Side-chain edits in a minibinder designed against RsfS

The target is the bacterial ribosomal silencing factor RsfS: MDRGQEKAISAAQAAARKKALDVTVLDVKGIFPAADYFVICSGRNANHLAAIAREVEDEIRKSRDGYFKREGIPESGWVLLDCGDVVVHIFSQEARAFYDLESLWGDSRVIFQSF

The starting design is a minibinder of 94 residues: SLEEKARRIRKKYGVSEEEMEKVLDRFLEIIEKYEDEEALKKMRKVAIESGVDPDDLMWVMKYLAKKKGVSSFKTNIILILLYKIHKMLERENQ

Here is the predicted structure of the unmutated complex.
């Protein structure tokens, strides 16, 4: 397991601890220009999105190369954490349904999934 | 190597960096003005007009977005929508 994969799974586990919905990690290495891994999850409302974001950020800070930049805002329904080779997408349920990132690359790219 | 890949793609399609910068500007205008399905529809139109397959266009757009200092948020929106367009066009060609 490479460092990017370890970071992505750790971020996903942090999101799951905060009760994020449908936490999924996708391996997009070589097919998506902006990242090697996506961590995708959703929350029930803006406050929940904010809480998930803080928990994931705290987890990323523990890693040796704990760089991240938060963009988007919980009230918009999309918070993005750019962690370099890992990008974390924290969606409202509505935004998640529209973007439907998981279906774009198929199940073979899923390396972590919560329920 | 992102710059090198973007250059090879531009040569493959016979397009200039300036032409691709205009495409990026159009995408940025679209995602600022429109959301969801409407943004997807308008971006699909621009992508087709560009003459560059959306899959290849993603790499050129990433390079230019980095060069111009476009935020990760806007860059990811554009790239995700281009990938969705790519998948839609793949299905239509079957």
């Amino acid at each position: 397991m490479d460092r990017g994969q370890e970071k992505a799974i750790s971020a996903a586990q942090a999101a799951a601890r905060k009760k994020a919905l449908d936490v999924t990690v996708l391996d997009v290495k070589g097919i998506f220009p902006a990242a090697d891994y996506f961590v995708i999850c959703s929350g029930r409302n803006a406050n929940h999105l904010a809480a998930i974001a803080r928990e994931v950020e705290d987890e990323i800070r523990k890693s040796r190369d704990g760089y991240f930049k938060r963009e988007g805002i919980p009230e918009s329904g999309w918070v993005l954490l750019d962690c370099g080779d890992v990008v974390v997408h924290i969606f409202s349920q509505e935004a998640r349904a529209f973007y439907d990132l998981e279906s774009l690359w198929g199940d073979s790219r899923v390396i972590f999934q919560s329920f | 190597s992102l710059e090198e890949k973007a250059r090879r793609i531009r040569k493959k399609y016979g397009v200039s960096e300036e032409e691709m910068e205009k495409v990026l500007d159009r995408f940025l205008e679209i995602i600022e003005k429109y959301e969801d399905e409407e943004a997807l529809k308008k971006m699909r139109k621009v992508a087709i007009e560009s003459g560059v397959d959306p899959d290849d266009l993603m790499w050129v757009m990433k390079y230019l977005a980095k060069k111009k200092g476009v935020s990760s948020f806007k860059t990811n929106i554009i790239l995700i929508l281009l990938y969705k367009i790519h998948k839609m066009l793949e299905r239509e060609n079957q």

The site on RsfS is largely nonpolar. It includes a loop from Gly30 to Ala34, a strand surface bearing Trp78 and Leu80 beside the acidic Glu71 and Asp82, and a mostly helical stretch with Phe98, Tyr99, Leu101, Leu104 and Trp105. The binder's fifth helix touches all three regions. Its fourth helix lies against the target loop, while its Asp36 and Glu37 meet target Phe98.

All structures and outcomes here are model predictions, so experiments might show something different. Each variant is compared with the baseline, the best design so far, which is initially the starting design.

Variant 1. F73Y is predicted to bind worse than the baseline. Binder Phe73, in the fifth helix, makes a backbone hydrogen bond to target Glu71 and rests against Glu71, Gly72, Trp78 and Leu80. Tyrosine keeps all of this except the Leu80 contact, and binder Leu81 also parts from target Tyr99. The added hydroxyl may be awkward to accommodate on this partly nonpolar surface. Phenylalanine stays.

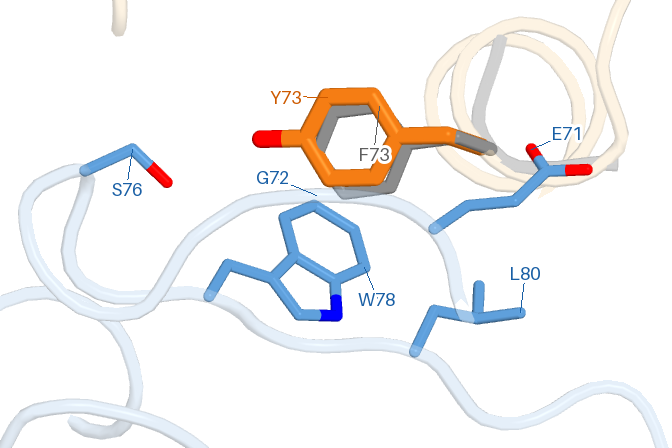
The F73Y edit, with the old side chain in gray, the new one in orange, and target Glu71, Gly72, Ser76, Trp78 and Leu80 in blue. Only one of the repeated predictions is pictured each time, with dashes for its possible hydrogen bonds; the text follows the consensus of the predictions, so the two can differ.

Variant 2. I80V is expected to reduce affinity sharply. Binder Ile80 reaches from the fifth helix into a hydrophobic cluster of target Phe32, Trp78 and Leu101. Valine, one carbon smaller, touches Tyr99 in place of Trp78. Elsewhere, binder Lys62 loses target Ala34, and binder Leu81 and Lys84 lose their respective packing and hydrogen bond with Tyr99. Underfilling this central position probably unsettles the surrounding interface, and the edit is dropped.

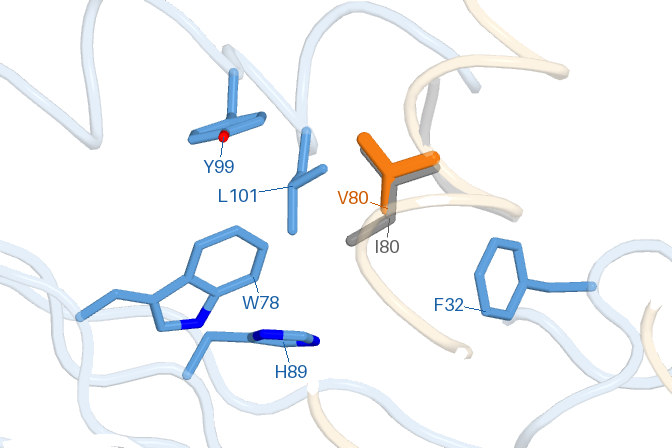
I80V among target Phe32, Trp78, His89, Tyr99 and Leu101.

Variant 3. With M58R, predicted binding is reduced. Met58, on the binder's fourth helix, lies against target Phe32 and Pro33. Arginine keeps Pro33 and hydrogen bonds to the backbone of target Ile31, but gives up Phe32, which binder Asn76 now touches. The new bond may not repay the cost of bringing a charge against a nonpolar loop. Methionine is retained.

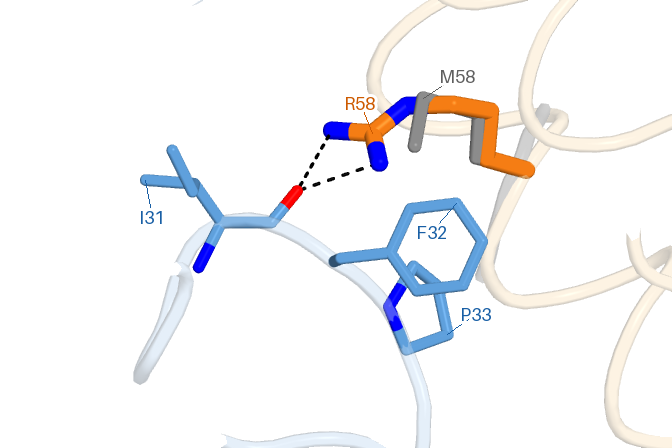
M58R beside target Ile31, Phe32 and Pro33.

Variant 4. F73I is computed to be unfavorable. Isoleucine preserves the backbone hydrogen bond and still meets target Glu71, Trp78 and Leu80, but misses Gly72. Binder Ser71 loses its hydrogen bond to Glu71, and packing against target Tyr99 passes from binder Leu81 to Lys84. Because glycine leaves the backbone exposed, a flat ring plausibly covers this patch better than a branched chain. The baseline stands.

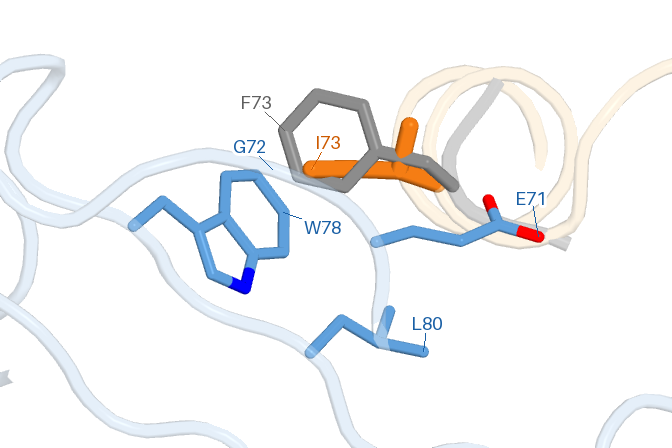
F73I with target Glu71, Gly72, Trp78 and Leu80.

Variant 5. L79I is expected to reduce affinity. Binder Leu79, in the fifth helix, contacts target Phe32 and Pro33, whereas isoleucine reaches only Pro33. The hydrogen bond from binder Lys84 to the backbone of target Tyr99 also disappears. These side chains are isomers, so shape is the likely cause: leucine branches farther from the backbone, placing its bulk where it can meet Phe32. Leucine remains.

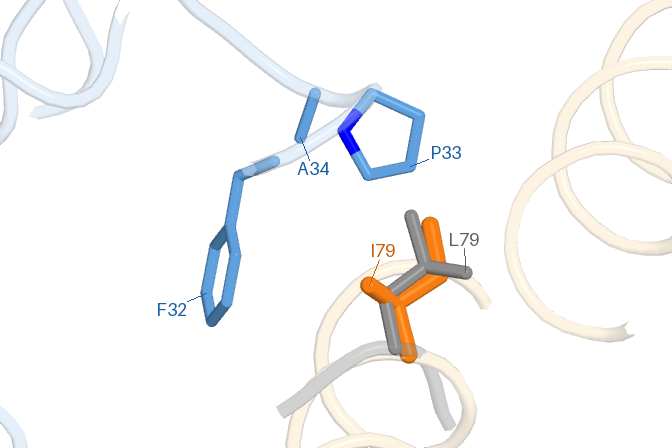
L79I next to target Phe32, Pro33 and Ala34.

Variant 6. L79P is predicted to bind far worse. Proline still touches target Phe32 and Pro33, and binder Lys62 gains a hydrogen bond to the Pro33 backbone. However, binder Phe73 loses target Gly72, and binder Ile80 loses target Leu101. Proline lacks the amide hydrogen needed within a helix, so it probably distorts the segment that carries most of the interface. The edit is discarded.

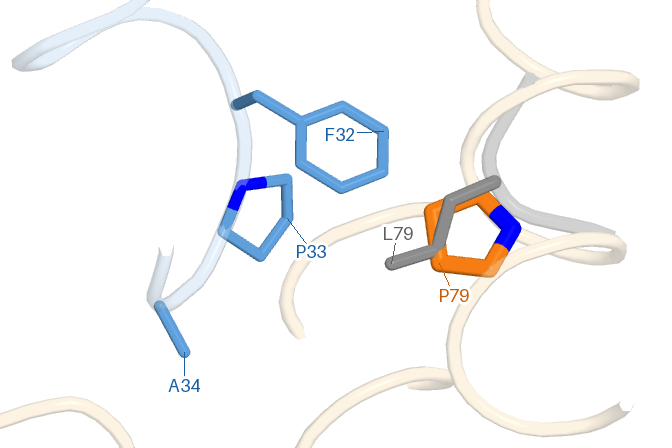
L79P and the target's Phe32, Pro33 and Ala34.

Variant 7. N76M reduces predicted binding. Asn76, on the binder's fifth helix, touches only target Leu80. Methionine keeps that contact and extends to target Phe32, Ala34, Phe38, Val87 and His89. This broader, mostly hydrophobic packing does not explain the result. Crowding is possible, since a side chain can have many neighbors without fitting comfortably among them. Asparagine stays.

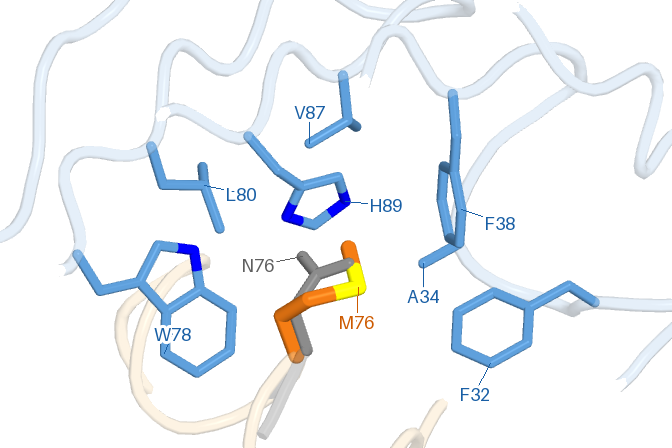
N76M among target Phe32, Ala34, Phe38, Trp78, Leu80, Val87 and His89.

Variant 8. D36L is computed to be strongly unfavorable. Asp36 sits in a binder loop against target Phe98. Leucine touches both Phe98 and Tyr99, while Tyr99 trades its packing with binder Leu81 for Lys84. These changes hardly account for so large an effect. Aspartate just before a helix often caps it, so the edit may destabilize the start of the binder's third helix. It is not carried forward.

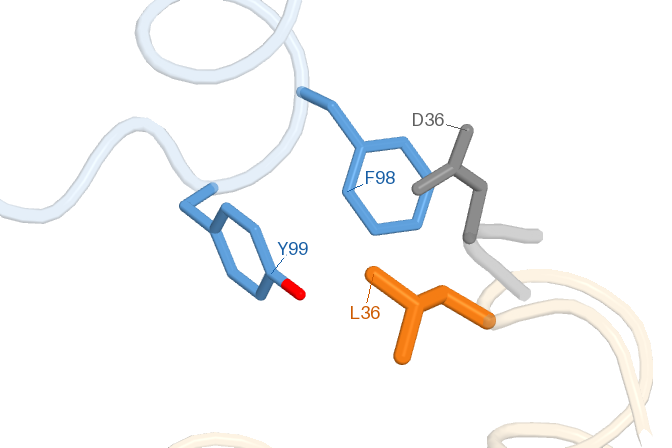
D36L beside target Phe98 and Tyr99.

Variant 9. The L81I variant is predicted to bind worse. Binder Leu81, in the fifth helix, leans on target Phe98 and Tyr99, but isoleucine makes no lasting contact with the target. As at binder position 79, moving the branch toward the backbone seems to withdraw nonpolar surface from an aromatic partner. The baseline keeps leucine.

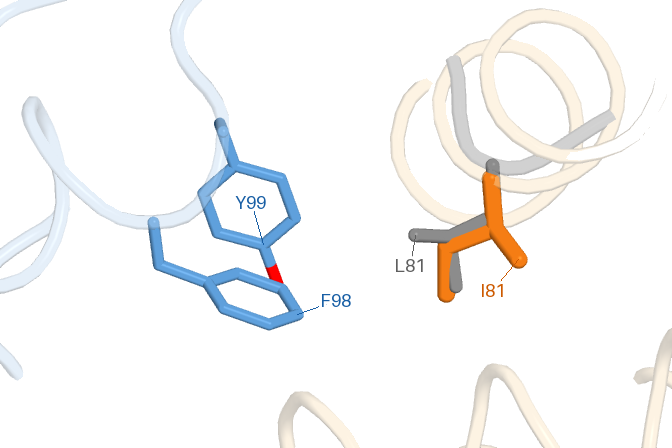
L81I with target Phe98 and Tyr99.

Variant 10. Predicted binding is greatly reduced by K62I. Lys62, on the binder's fourth helix, lies along target Pro33 and Ala34, and isoleucine does the same. Binder Asn76 gains target Phe32, but binder Trp59 loses target Gly30, binder Leu81 loses target Tyr99, and binder Tyr83 no longer hydrogen bonds to target Trp105. Branching close to the backbone may shift how the helix seats on the loop. The edit is set aside.

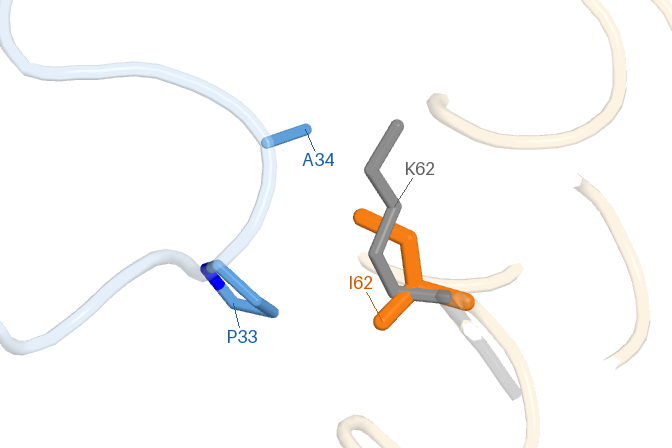
K62I next to target Pro33 and Ala34.

Variant 11. I77A is expected to enhance affinity. Binder Ile77, in the fifth helix, touches target Trp78, and the much smaller alanine still does. Binder Phe73 loses target Leu80, which suggests that the same loss was not in itself the trouble with F73Y. No new contact explains the gain, but alanine favors helices and may leave more room for the tryptophan ring. I77A joins the baseline.

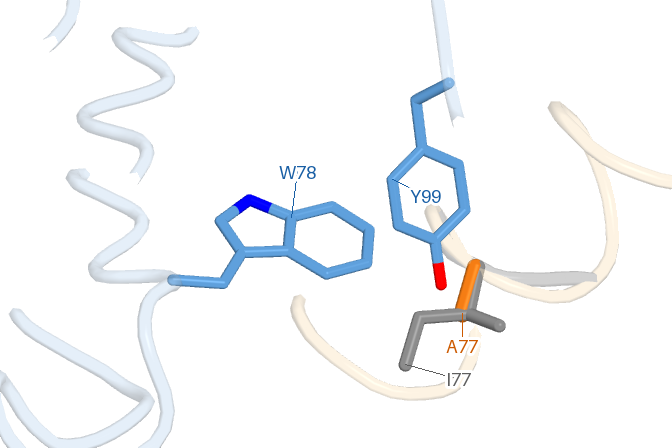
I77A beside target Trp78 and Tyr99.

Variant 12. S71P, made on the baseline carrying Ala77, is predicted to bind much worse. Binder Ser71, in the loop leading into the fifth helix, hydrogen bonds to target Glu71. Proline cannot donate that bond and only grazes the glutamate. Farther along, binder Ile80 gains target Tyr99, and binder Tyr83 loses a contact it has with target Ile31 in this baseline. Both the missing bond and a stiffer loop could contribute. Serine is kept.

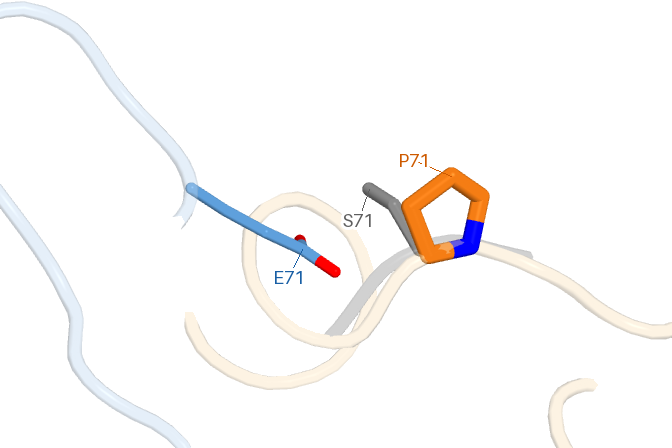
S71P with target Glu71.

Variant 13. M58W is expected to reduce affinity substantially. In the current baseline, binder Met58 touches only target Pro33, and tryptophan moves onto Ile31 and Phe32 instead. Binder Tyr83 loses its Ile31 contact and its hydrogen bond to target Trp105, bonding to the backbone of target Leu104. Binder Lys84 also loses its bond to target Tyr99. Taken with M58R, this suggests that position 58 suits a nonpolar side chain of moderate size. Methionine stays.

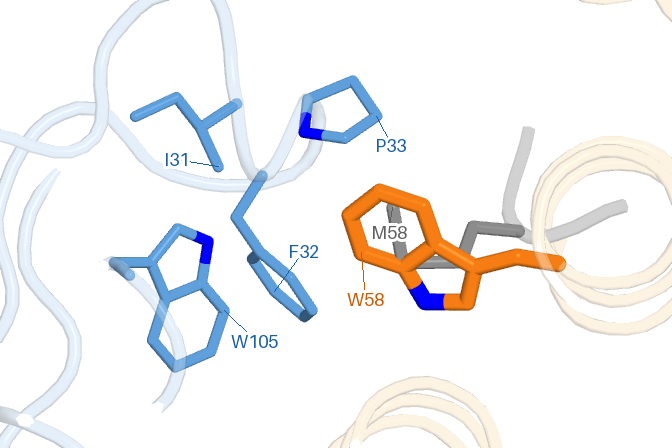
M58W among target Ile31, Phe32, Pro33 and Trp105.

Variant 14. F73N is computed to be highly unfavorable. Asparagine holds on to target Glu71, including the backbone hydrogen bond, but loses Gly72 and Trp78, while binder Ile80 picks up target Tyr99. Tyrosine and isoleucine both kept Trp78 and cost less, albeit on an earlier baseline, so covering that ring appears to be an important job of binder position 73. Phenylalanine remains.

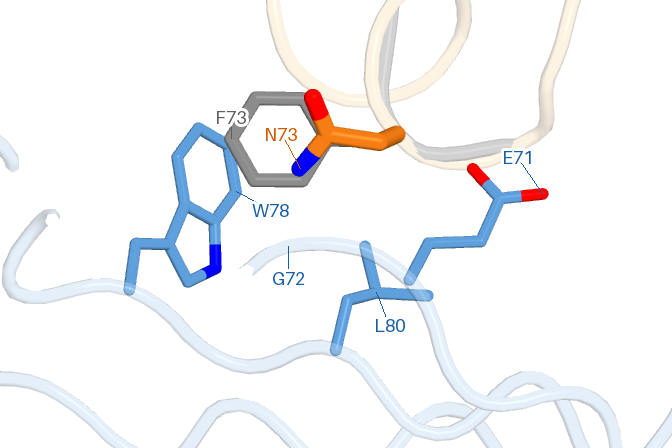
F73N and the target's Glu71, Gly72, Trp78 and Leu80.

Variant 15. With K62Y, predicted binding is improved. Tyrosine meets target Pro33 and Ala34, just as lysine and isoleucine did, so the contact partners alone cannot explain the difference. Aromatic rings often stack well against proline, and tyrosine lacks the branch near the backbone that isoleucine has. Either feature could help it fit this loop. K62Y is carried forward with I77A.

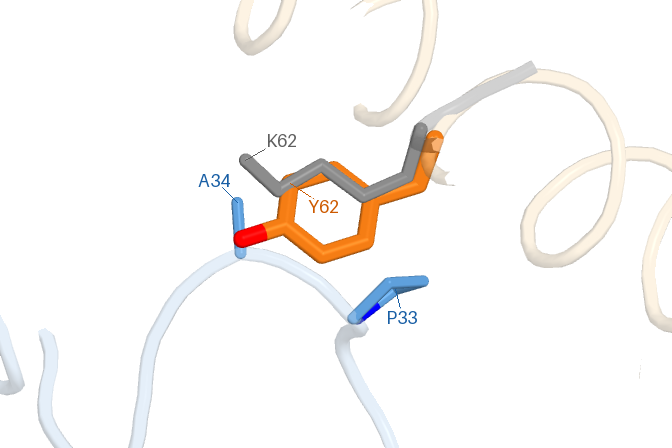
K62Y beside target Pro33 and Ala34.

Variant 16. Y83Q is predicted to bind better than the baseline carrying Ala77 and Tyr62. Binder Tyr83, in the fifth helix, rests against target Leu104 and Trp105 and hydrogen bonds to the latter. Glutamine keeps both packing contacts without the bond, so the contacts give no clear reason for the gain. A slimmer, more flexible side chain may settle here more easily. The edit is adopted.

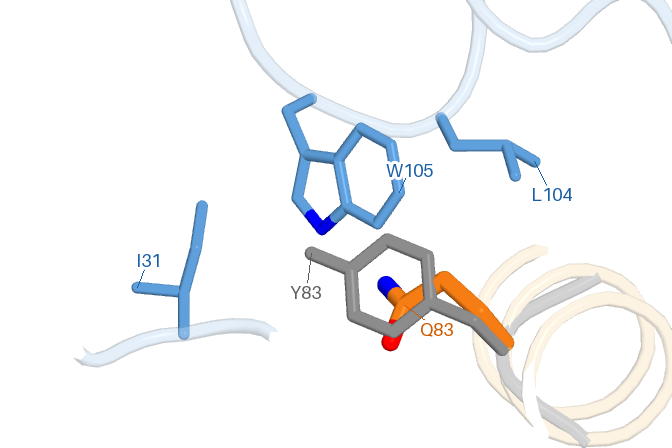
Y83Q with target Ile31, Leu104 and Trp105.

The best design overall combines K62Y, I77A and Y83Q: SLEEKARRIRKKYGVSEEEMEKVLDRFLEIIEKYEDEEALKKMRKVAIESGVDPDDLMWVMYYLAKKKGVSSFKTNAILILLQKIHKMLERENQ

It is predicted to bind far better than the starting design, and its interface is modelled with confidence.

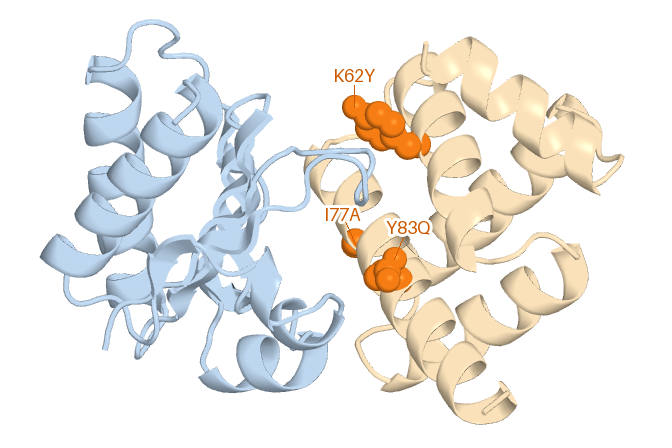
The whole final complex, with RsfS in pale blue, the binder in pale orange, and the side chains from K62Y, I77A and Y83Q as orange spheres.

Against RsfS, the predictions favor an undistorted fifth helix with closely fitted nonpolar side chains. On the binder, that means phenylalanine at 73 over target Gly72 and Trp78, isoleucine at 80 among target Phe32, Trp78 and Leu101, and leucines at 79 and 81 reaching target Phe32 and Tyr99 respectively. Around these, the smaller of the residues compared is preferred: asparagine at 76, alanine at 77 and glutamine at 83.

On the fourth helix, the models favor methionine at 58 and tyrosine at 62 against target Pro33. They also favor keeping the binder's polar loop residues Asp36 and Ser71. Binder Ser72 and Lys84 supply hydrogen bonds toward opposite ends of the fifth helix, though no edit tests them.

The predictions argue against proline at 71 or 79, isoleucine at 62, 79 or 81, arginine or tryptophan at 58, and any shrinking of 73 or 80. They also caution against adding hydrophobic bulk simply to touch more of the target, since side-chain shape appears to matter more here than the extent of contact.